Designing an antibody against a Pseudomonas EAL domain-containing protein

The target is an EAL domain-containing protein from Pseudomonas, possibly just one domain of it: MSRDGKDTVYCNIQMPLPQGRELLQLVAELRESGKHFALDSVLNEMQHELISSIEFVEEQLSGVGG

The starting antibody Fv, numbered sequentially along its heavy and light chains, is: VH: QVQLVQSGAEVKKPGASVKVSCKASGYTFSSGLISWVRQAPGQGIEWMGWIIFRFGVTNYAQKVQGRVTMTTDRSTSTAYMDLRSLRSDDTAVYYCARNVLKRDGGGRSLYTDNVWGQGTTVTVSS VL: DVVMTQSPLSLPVTLGQPASISCRSSQSLLEFNGNQYLNWFQQRPGQSPRRLIYKVSNRDSGVPDRFSGSGSGTDFTLKISRVEAEDVGFYYCMQDLHYPYTFGGGTKVEIK

Here is the predicted structure of the unmutated complex.
């Protein structure tokens, strides 16, 4: 109904695999700290997106789905 | 049926450590999230933390941070939880649970394939 | 920590009758995109917990359709349309948006 995206920030970024793994670690640390409660939904999404994407890339590079 | 098999019951004295294992039965896995929770006798469920199986990245509940270490071994499809400096109020049944992270139809990530271990009773008494 | 408050703590019910369990969170579980991170777990006597419902209203695979979830923001409900003998046990709500993840205190469902 009122969701036309006018007040939404879109962030579509790419990064090399090693930087993705470092960012995942940082996001986990930020969430664990408990100091960024207002960001929890954003950090939750970032964490899940990073996990999913890194797993996909690493499976493609290894050729082994285990 | 997909199962997680946990190590056997432990009896420990205060100050000791315990290491609980959680292993895939009848299959192998190299991905997903392994959560650890505990349930004291006659009590509810307390989340202890999780580990991303593939990467070893952890998030611990603040209450146990500093005393807990969660690890994985991809070659044996096993996760471990090591709780140190045991106290009597650590007496509980400890459970592992595995979730596979997948996207929903709206492009949002969610945990699916919720599978639980059978539980490991840890008793801490002097 | 987000406090999850369940009611009732004990719910005696007649076989074949409906049951309803309430859960309230001390913080909103609503994410910007409309998702709500409220889950329901069942623990039968002597067994491990089992997830029944995720994201308020989505049944896990193999969960009978007599189980349904609803709610918004901070107030959530689990309903069993017709209680069966196998439904005896404890039910827990759980939030997985804010660390630490927290469970409600549980509701014991028993046949009267």
């Amino acid at each position: 109904m009122s969701r036309d995206g006018k007040d939404t920030v879109y962030c579509n970024i790419q990064m090399p695999l090693p930087q993705g793994r470092e960012l995942l670690q940082l996001v986990a640390e930020l969430r664990e700290s408990g100091k960024h409660f207002a960001l929890d939904s954003v950090l939750n999404e970032m964490q899940h997106e990073l996990i999913s994407s890194i797993e996909f890339v690493e499976e493609q590079l290894s050729g082994v789905g285990g | 049926q997909v199962q997680l098999v946990q190590s056997g019951a432990e009896v420990k004295k205060p100050g000791a450590s315990v290491k609980v294992s959680c292993k895939a039965s009848g299959y192998t896995f190299s991905s997903g999230l392994i959560s650890w929770v505990r349930q004291a006798p006659g009590q509810g469920i307390e989340w202890m933390g999780w580990i991303i199986f593939r990467f070893g990245v952890t998030n611990y509940a603040q209450k146990v941070q500093g005393r807990v270490t969660m690890t994985t071994d991809r070659s044996t499809s096993t996760a471990y939880m090591d709780l140190r400096s045991l106290r009597s109020d650590d007496t509980a049944v400890y459970y592992c649970a595995r979730n596979v992270l997948k996207r929903d139809g709206g492009g949002r990530s969610l945990y699916t394939d919720n599978v639980w271990g059978q539980g490991t009773t840890v008793t801490v008494s002097s | 920590d987000v406090v999850m408050t369940q009611s009732p703590l004990s719910l005696p019910v007649t076989l074949g009758q409906p049951a309803s369990i309430s859960c309230r969170s001390s913080q909103s579980l609503l994410e910007f995109n409309g998702n709500q991170y409220l889950n329901w777990f069942q623990q039968r006597p002597g067994q491990s917990p089992r997830r029944l419902i995720y994201k308020v209203s989505n049944r896990d695979s193999g969960v009978p359709d007599r189980f349904s979830g609803s709610g918004s923001g901070t107030d959530f409900t689990l309903k069993i349309s017709r209680v069966e003998a196998e439904d005896v046990g404890f039910y827990y709500c759980m939030q997985d948006l804010h660390y630490p993840y927290t469970f409600g205190g549980g509701t014991k469902v028993e046949i009267k």

All structures and effects on binding here are computed predictions, not measurements.

Suppose arginine is introduced in place of heavy Tyr111, in CDR-H3. What happens to binding? It is predicted to weaken. The tyrosine hydrogen-bonds to the target's His48, whereas arginine finds no lasting partner. A flexible, charged chain seems a poor substitute for the ring, and the starting design remains the incumbent.

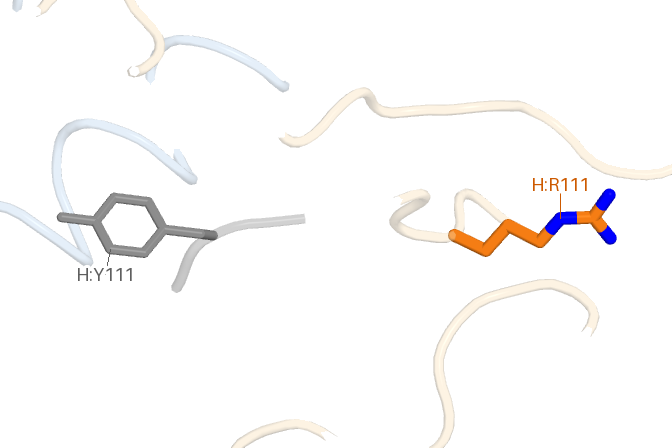
Arginine (orange) in place of heavy Tyr111 (gray, overlaid on the new pose), with no target residue, blue in these close-ups, near enough to draw. Here and below, any dashes link polar atoms that lie close in one sampled model; the text goes by what most predictions agree on, which may be fewer bonds.

Is phenylalanine in place of light Asp96, in CDR-L3, good or bad for binding? Very bad, by prediction. The aspartate only grazes the target's Asn44, yet with phenylalanine the complex cannot be modelled reliably. The bulky ring may simply not fit.

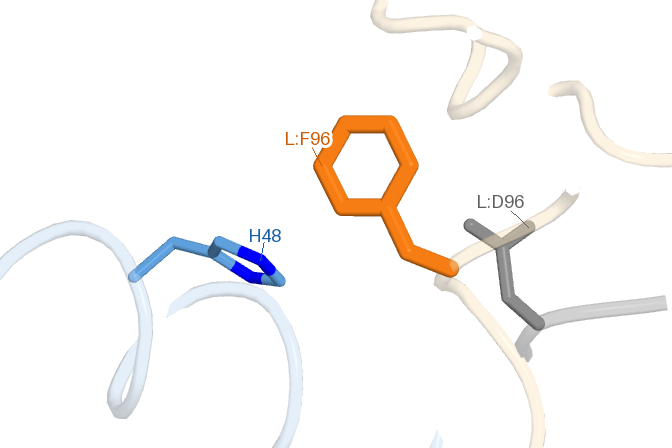
Phenylalanine in place of light Asp96, with the target's His48.

Does serine in place of light Asp96 make a better binder? No, its predicted binding is about the same. Serine also just brushes the target's Asn44, while nearby light residues gain hydrogen bonds to no net benefit. Small size appears to matter more here than charge, and the aspartate stays.

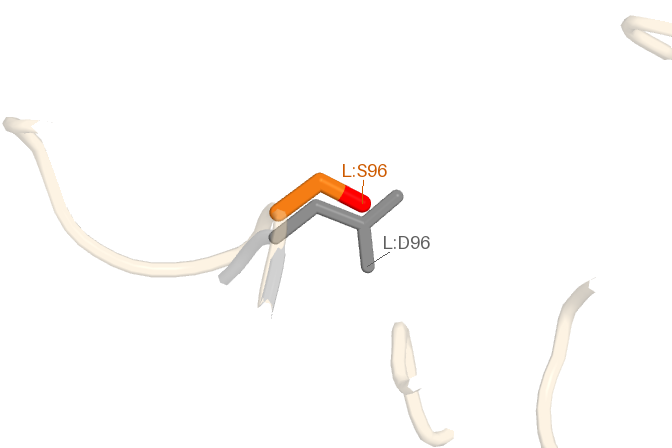
Serine in place of light Asp96, with no target residue near enough to draw.

What happens with glycine in place of heavy Leu101, in CDR-H3? Binding is expected to weaken. Leucine rests against the target's His48 and Ile51, and the glycine variant has no dependable pose. Losing the side chain probably removes useful nonpolar contact and may loosen the loop.

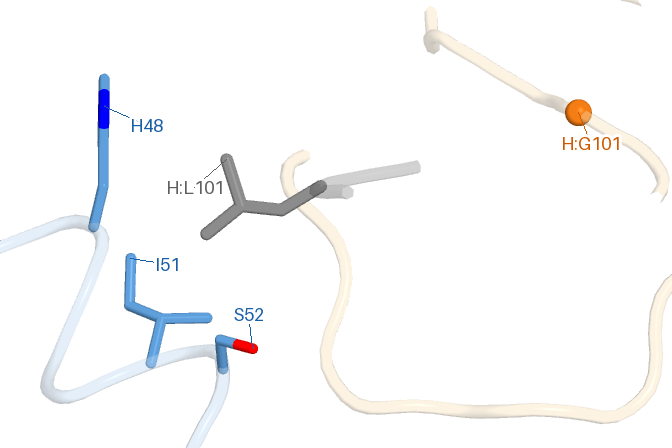
Glycine in place of heavy Leu101, overlaid on the earlier pose, with the target's His48, Ile51 and Ser52.

Is phenylalanine in place of heavy Leu101 good or bad? Neither, in the prediction. The ring covers the target's His48 and Ile51 as leucine does, suggesting that either nonpolar side chain can do the job. Leucine is retained.

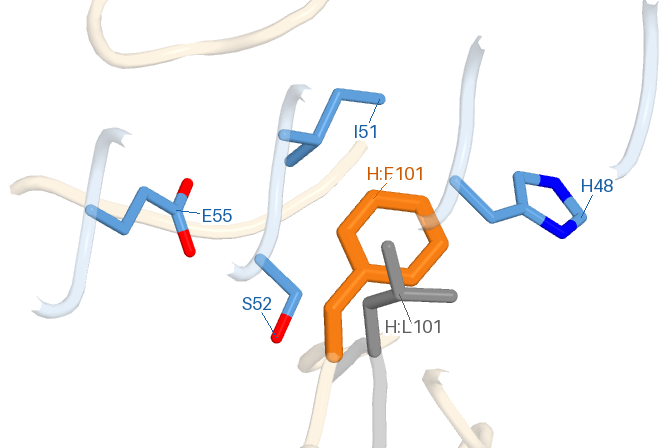
Phenylalanine in place of heavy Leu101, with the target's His48, Ile51, Ser52 and Glu55.

Does asparagine in place of heavy Ser30, in CDR-H1, improve the binder? No, computed binding hardly moves, so this step is not kept. Serine's contact with the target's terminal Gly66 disappears, and heavy Arg54 gains a salt bridge to the target's Glu59. The terminal contact looks dispensable.

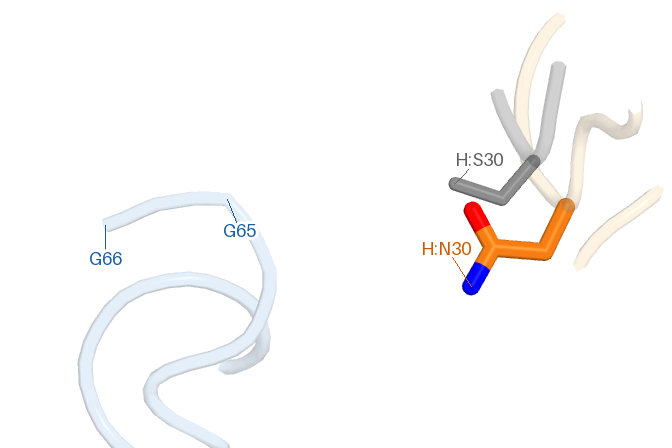
Asparagine in place of heavy Ser30, with the target's Gly65 and Gly66.

Suppose methionine goes in place of light Tyr99, in CDR-L3. How does binding respond? It is predicted to improve, making this the new incumbent. Methionine keeps tyrosine's contact with the target's Arg31 but gives up the hydrogen bond to Gln47. Light Tyr101 now hydrogen-bonds to that arginine, and heavy Phe55 shifts from the target's Glu58 to reach Arg21 and Ile51. The slimmer, flexible side chain may let the surfaces settle together better.

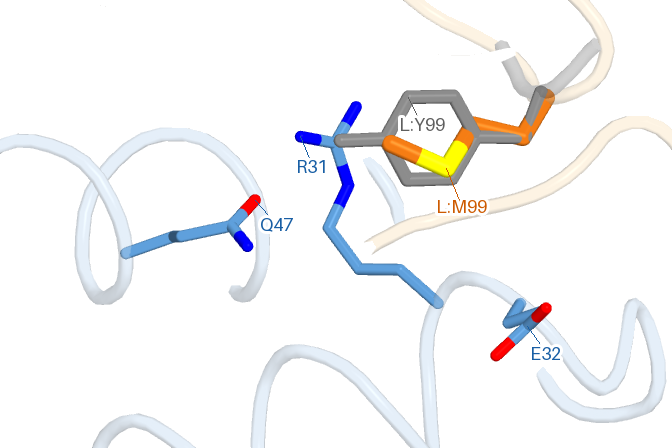
Methionine in place of light Tyr99, with the target's Arg31, Glu32 and Gln47.

Is histidine in place of heavy Ser109, in CDR-H3, good or bad? Good, according to the prediction, and it joins the incumbent. Serine scarcely reaches the target's His48, Glu49 and Ser52, whereas histidine lies against His48 and Glu49 and hydrogen-bonds to Ser52. A larger polar ring seems to fill a gap along this helix, though heavy Trp50 loses contact with the target's Gln47.

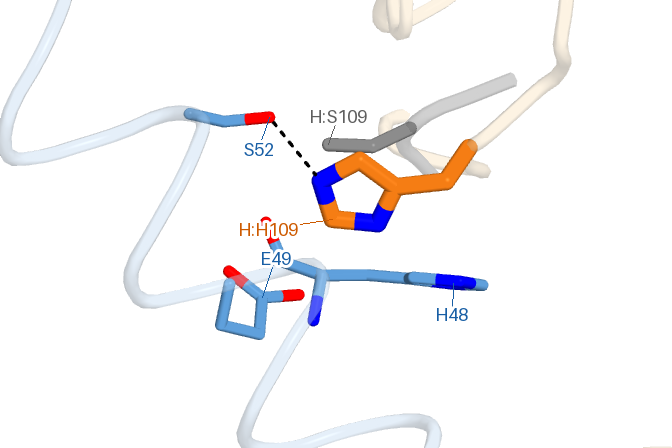
Histidine in place of heavy Ser109, with the target's His48, Glu49 and Ser52.

Does alanine in place of heavy Ser31, in CDR-H1, make a better binder? No, it is predicted to make a worse one. Both residues only skim the target's Glu55, and heavy Phe55 loses touch with the target's Arg21. These contacts leave the decline largely unexplained, and serine stays.

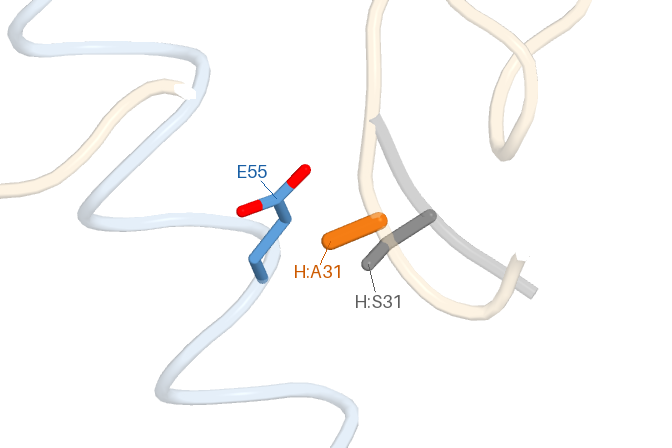
Alanine in place of heavy Ser31, with the target's Glu55.

What happens with arginine in place of light Tyr101, in CDR-L3? Modelled binding weakens. Tyrosine's hydrogen bond to the target's Arg31 is lost, and the new side chain makes no stable contact. Positive charge is probably unwelcome so near another arginine, so the change is dropped.

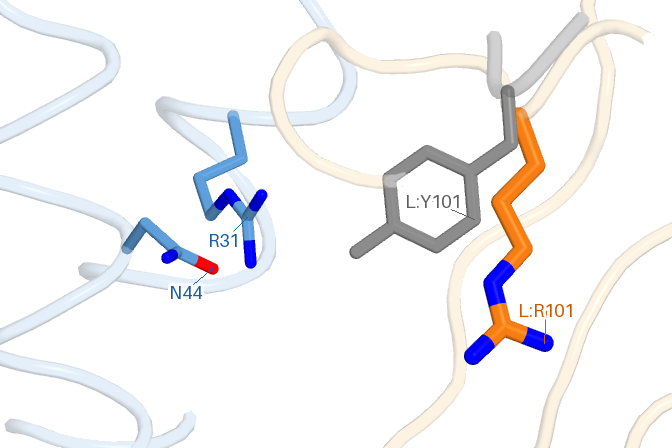
Arginine in place of light Tyr101, with the target's Arg31 and Asn44.

Is tyrosine in place of heavy Leu101 good or bad? Bad, by prediction. Tyrosine meets the target's His48 and hydrogen-bonds to it, but loses leucine's contact with Ile51, while heavy His109 loses its bond to the target's Ser52. Since phenylalanine is tolerated in an earlier design, the hydroxyl may be what pulls the ring out of position.

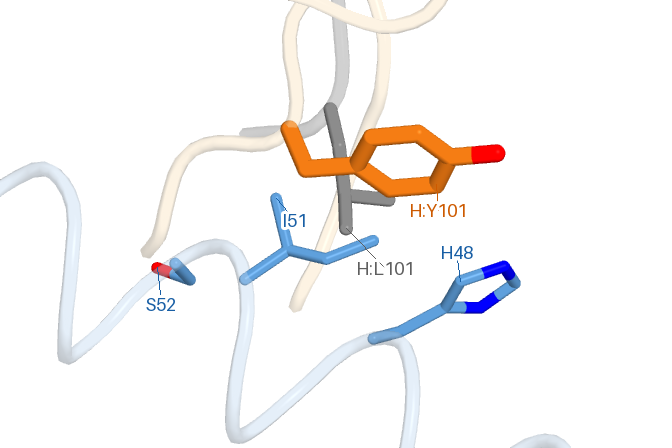
Tyrosine in place of heavy Leu101, with the target's His48, Ile51 and Ser52.

Does valine in place of heavy Leu101 improve the binder? No, computed binding falls, and leucine stays. Valine is nonpolar but shorter, and holds neither His48 nor Ile51 of the target. Taken together, the variants suggest that this position needs a nonpolar side chain long enough to span both.

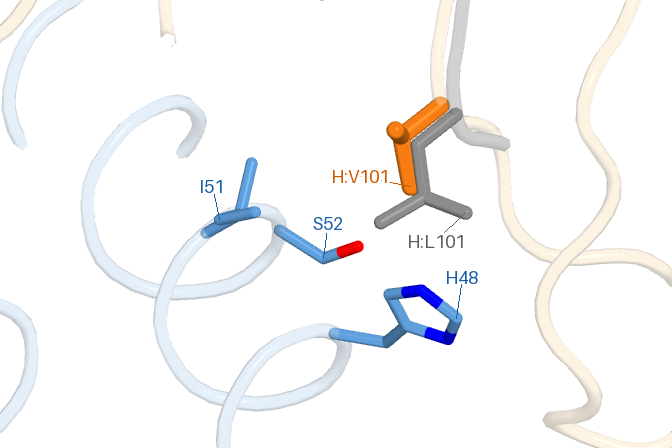
Valine in place of heavy Leu101, with the target's His48, Ile51 and Ser52.

Suppose serine is put in place of heavy Asn59, in CDR-H2. What follows? Little change in binding is predicted, and the incumbent stands. Asparagine touches the target's Ala28 and hydrogen-bonds to its backbone, while serine merely grazes Glu32. New contacts may compensate, with heavy Trp50 meeting the target's Gln47, heavy Val57 its Gln25 and light Met99 its Glu32.

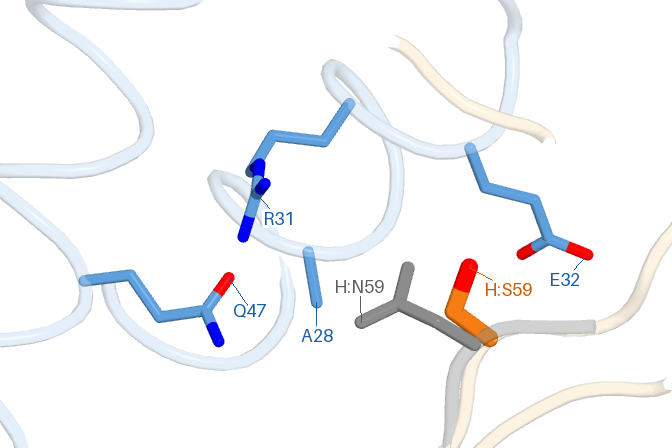
Serine in place of heavy Asn59, with the target's Ala28, Arg31, Glu32 and Gln47.

Is glycine in place of heavy Asn59 good or bad? Good, in the prediction, and this becomes the incumbent. Glycine likewise gives up the target's Ala28, and heavy Trp50 and light Met99 make the same gains as with serine. Light Tyr37 also hydrogen-bonds to the target's Glu45, though heavy Tyr111 and light Leu97 lose hydrogen bonds. Having no side chain may allow a closer fit, but the contacts do not clearly explain the advantage over serine.

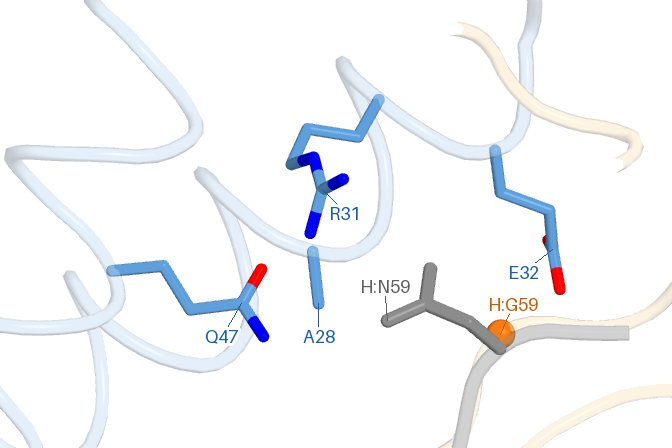
Glycine in place of heavy Asn59, with the target's Ala28, Arg31, Glu32 and Gln47.

Does leucine in place of heavy Phe55, in CDR-H2, make a better binder? No, it is expected to bind about as well, and phenylalanine stays. The ring spans the target's Leu24, Ile51, Ile54 and Glu55, while leucine retains Ile54 and Glu55. Partial cover of this largely hydrophobic patch appears sufficient.

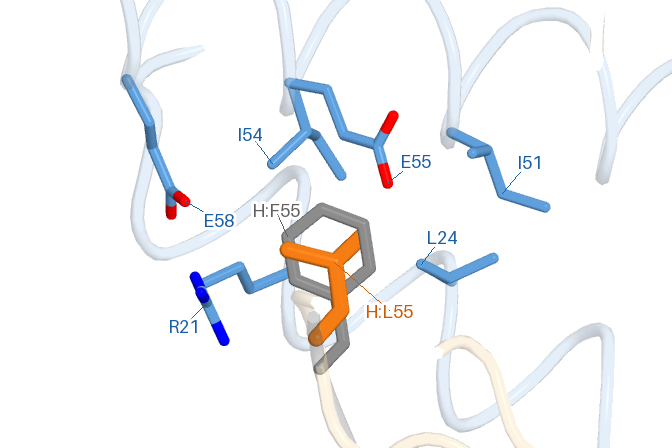
Leucine in place of heavy Phe55, with the target's Arg21, Leu24, Ile51, Ile54, Glu55 and Glu58.

What happens with valine in place of light His98, in CDR-L3? Predicted binding drops sharply. Histidine sits against the target's Phe37 and Asp40 and hydrogen-bonds to the aspartate. Valine still touches Asp40, but loses both that bond and Phe37, and light Val2 and Leu97 lose contacts there too. Histidine, which stays, probably suits the site by combining an aromatic ring with a hydrogen-bond donor.

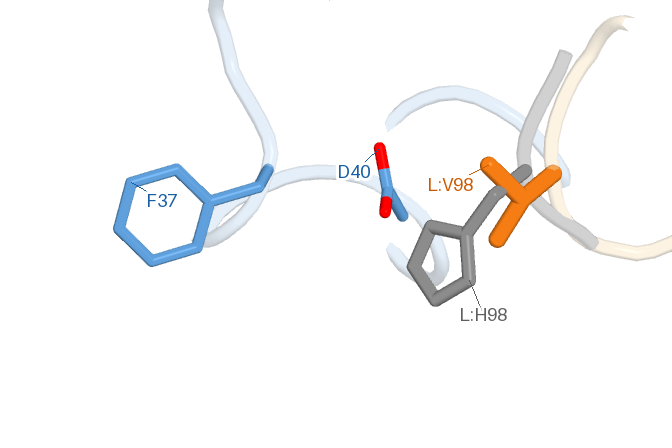
Valine in place of light His98, with the target's Phe37 and Asp40.

Is isoleucine in place of light Leu97, in CDR-L3, good or bad? Neither, as computed, so leucine remains. Both lie against the target's Asp40 and Ser41, and isoleucine adds contact with Asn44 and a backbone hydrogen bond to Arg31. Either shape seems to fit, and extra contacts need not raise predicted affinity.

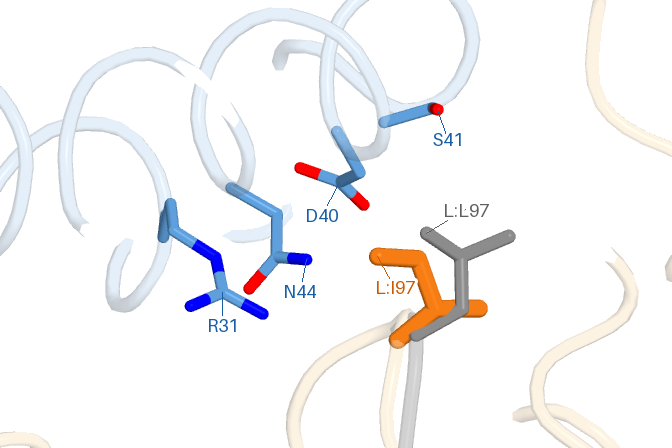
Isoleucine in place of light Leu97, with the target's Arg31, Asp40, Ser41 and Asn44.

Does alanine in place of heavy Phe55 improve the binder? No, it is predicted to be far worse, and the incumbent stands. Alanine leaves the target's Leu24, Ile51, Ile54 and Glu55 and only brushes Glu58. Heavy Arg54 also loses its salt bridge to the target's Glu59, and heavy His109 its bond to Ser52. Leucine apparently has enough bulk for this patch, whereas a methyl group does not.

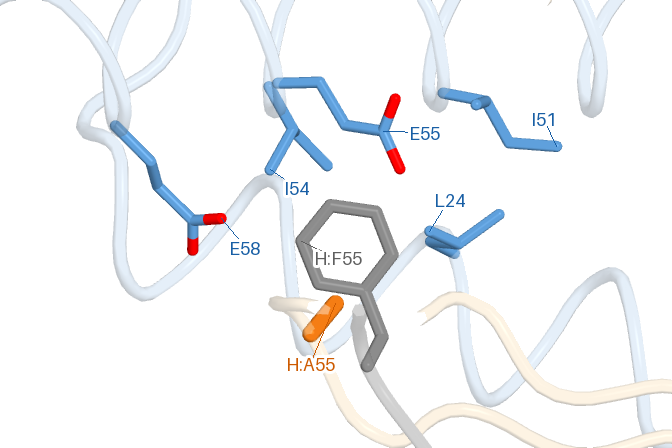
Alanine in place of heavy Phe55, with the target's Leu24, Ile51, Ile54, Glu55 and Glu58.

The best design overall carries methionine in place of light Tyr99, histidine in place of heavy Ser109 and glycine in place of heavy Asn59. It has a confidently modelled interface and is predicted to bind far better than the starting antibody.

Its sequence is: VH: QVQLVQSGAEVKKPGASVKVSCKASGYTFSSGLISWVRQAPGQGIEWMGWIIFRFGVTGYAQKVQGRVTMTTDRSTSTAYMDLRSLRSDDTAVYYCARNVLKRDGGGRHLYTDNVWGQGTTVTVSS VL: DVVMTQSPLSLPVTLGQPASISCRSSQSLLEFNGNQYLNWFQQRPGQSPRRLIYKVSNRDSGVPDRFSGSGSGTDFTLKISRVEAEDVGFYYCMQDLHMPYTFGGGTKVEIK

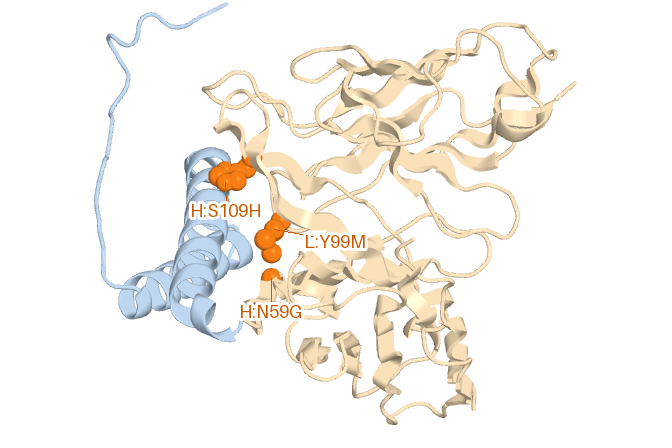
The whole final complex, with the target pale blue, the binder pale orange and the changed side chains as orange spheres.

On this mostly helical surface, the predictions favor substantial nonpolar side chains at heavy 55, over the target's patch around Ile54, and at heavy 101, across its His48 and Ile51. Leucine or phenylalanine serves at either. They favor polar rings at the polar sites: light His98 at the target's Phe37 and Asp40, heavy His109 at its Glu49 and Ser52, heavy Tyr111 at His48 and light Tyr101 at Arg31. Heavy Arg54 and Arg103 pair with target glutamates, though neither is tested by a change.

Elsewhere the predictions favor less bulk, with flexible methionine at light 99, glycine at heavy 59 and a small residue at light 96. They argue against arginine in place of heavy Tyr111 or light Tyr101, a bulky ring at light 96, tyrosine at heavy 101, alanine at heavy 31, and much smaller side chains at heavy 55, heavy 101 or light 98.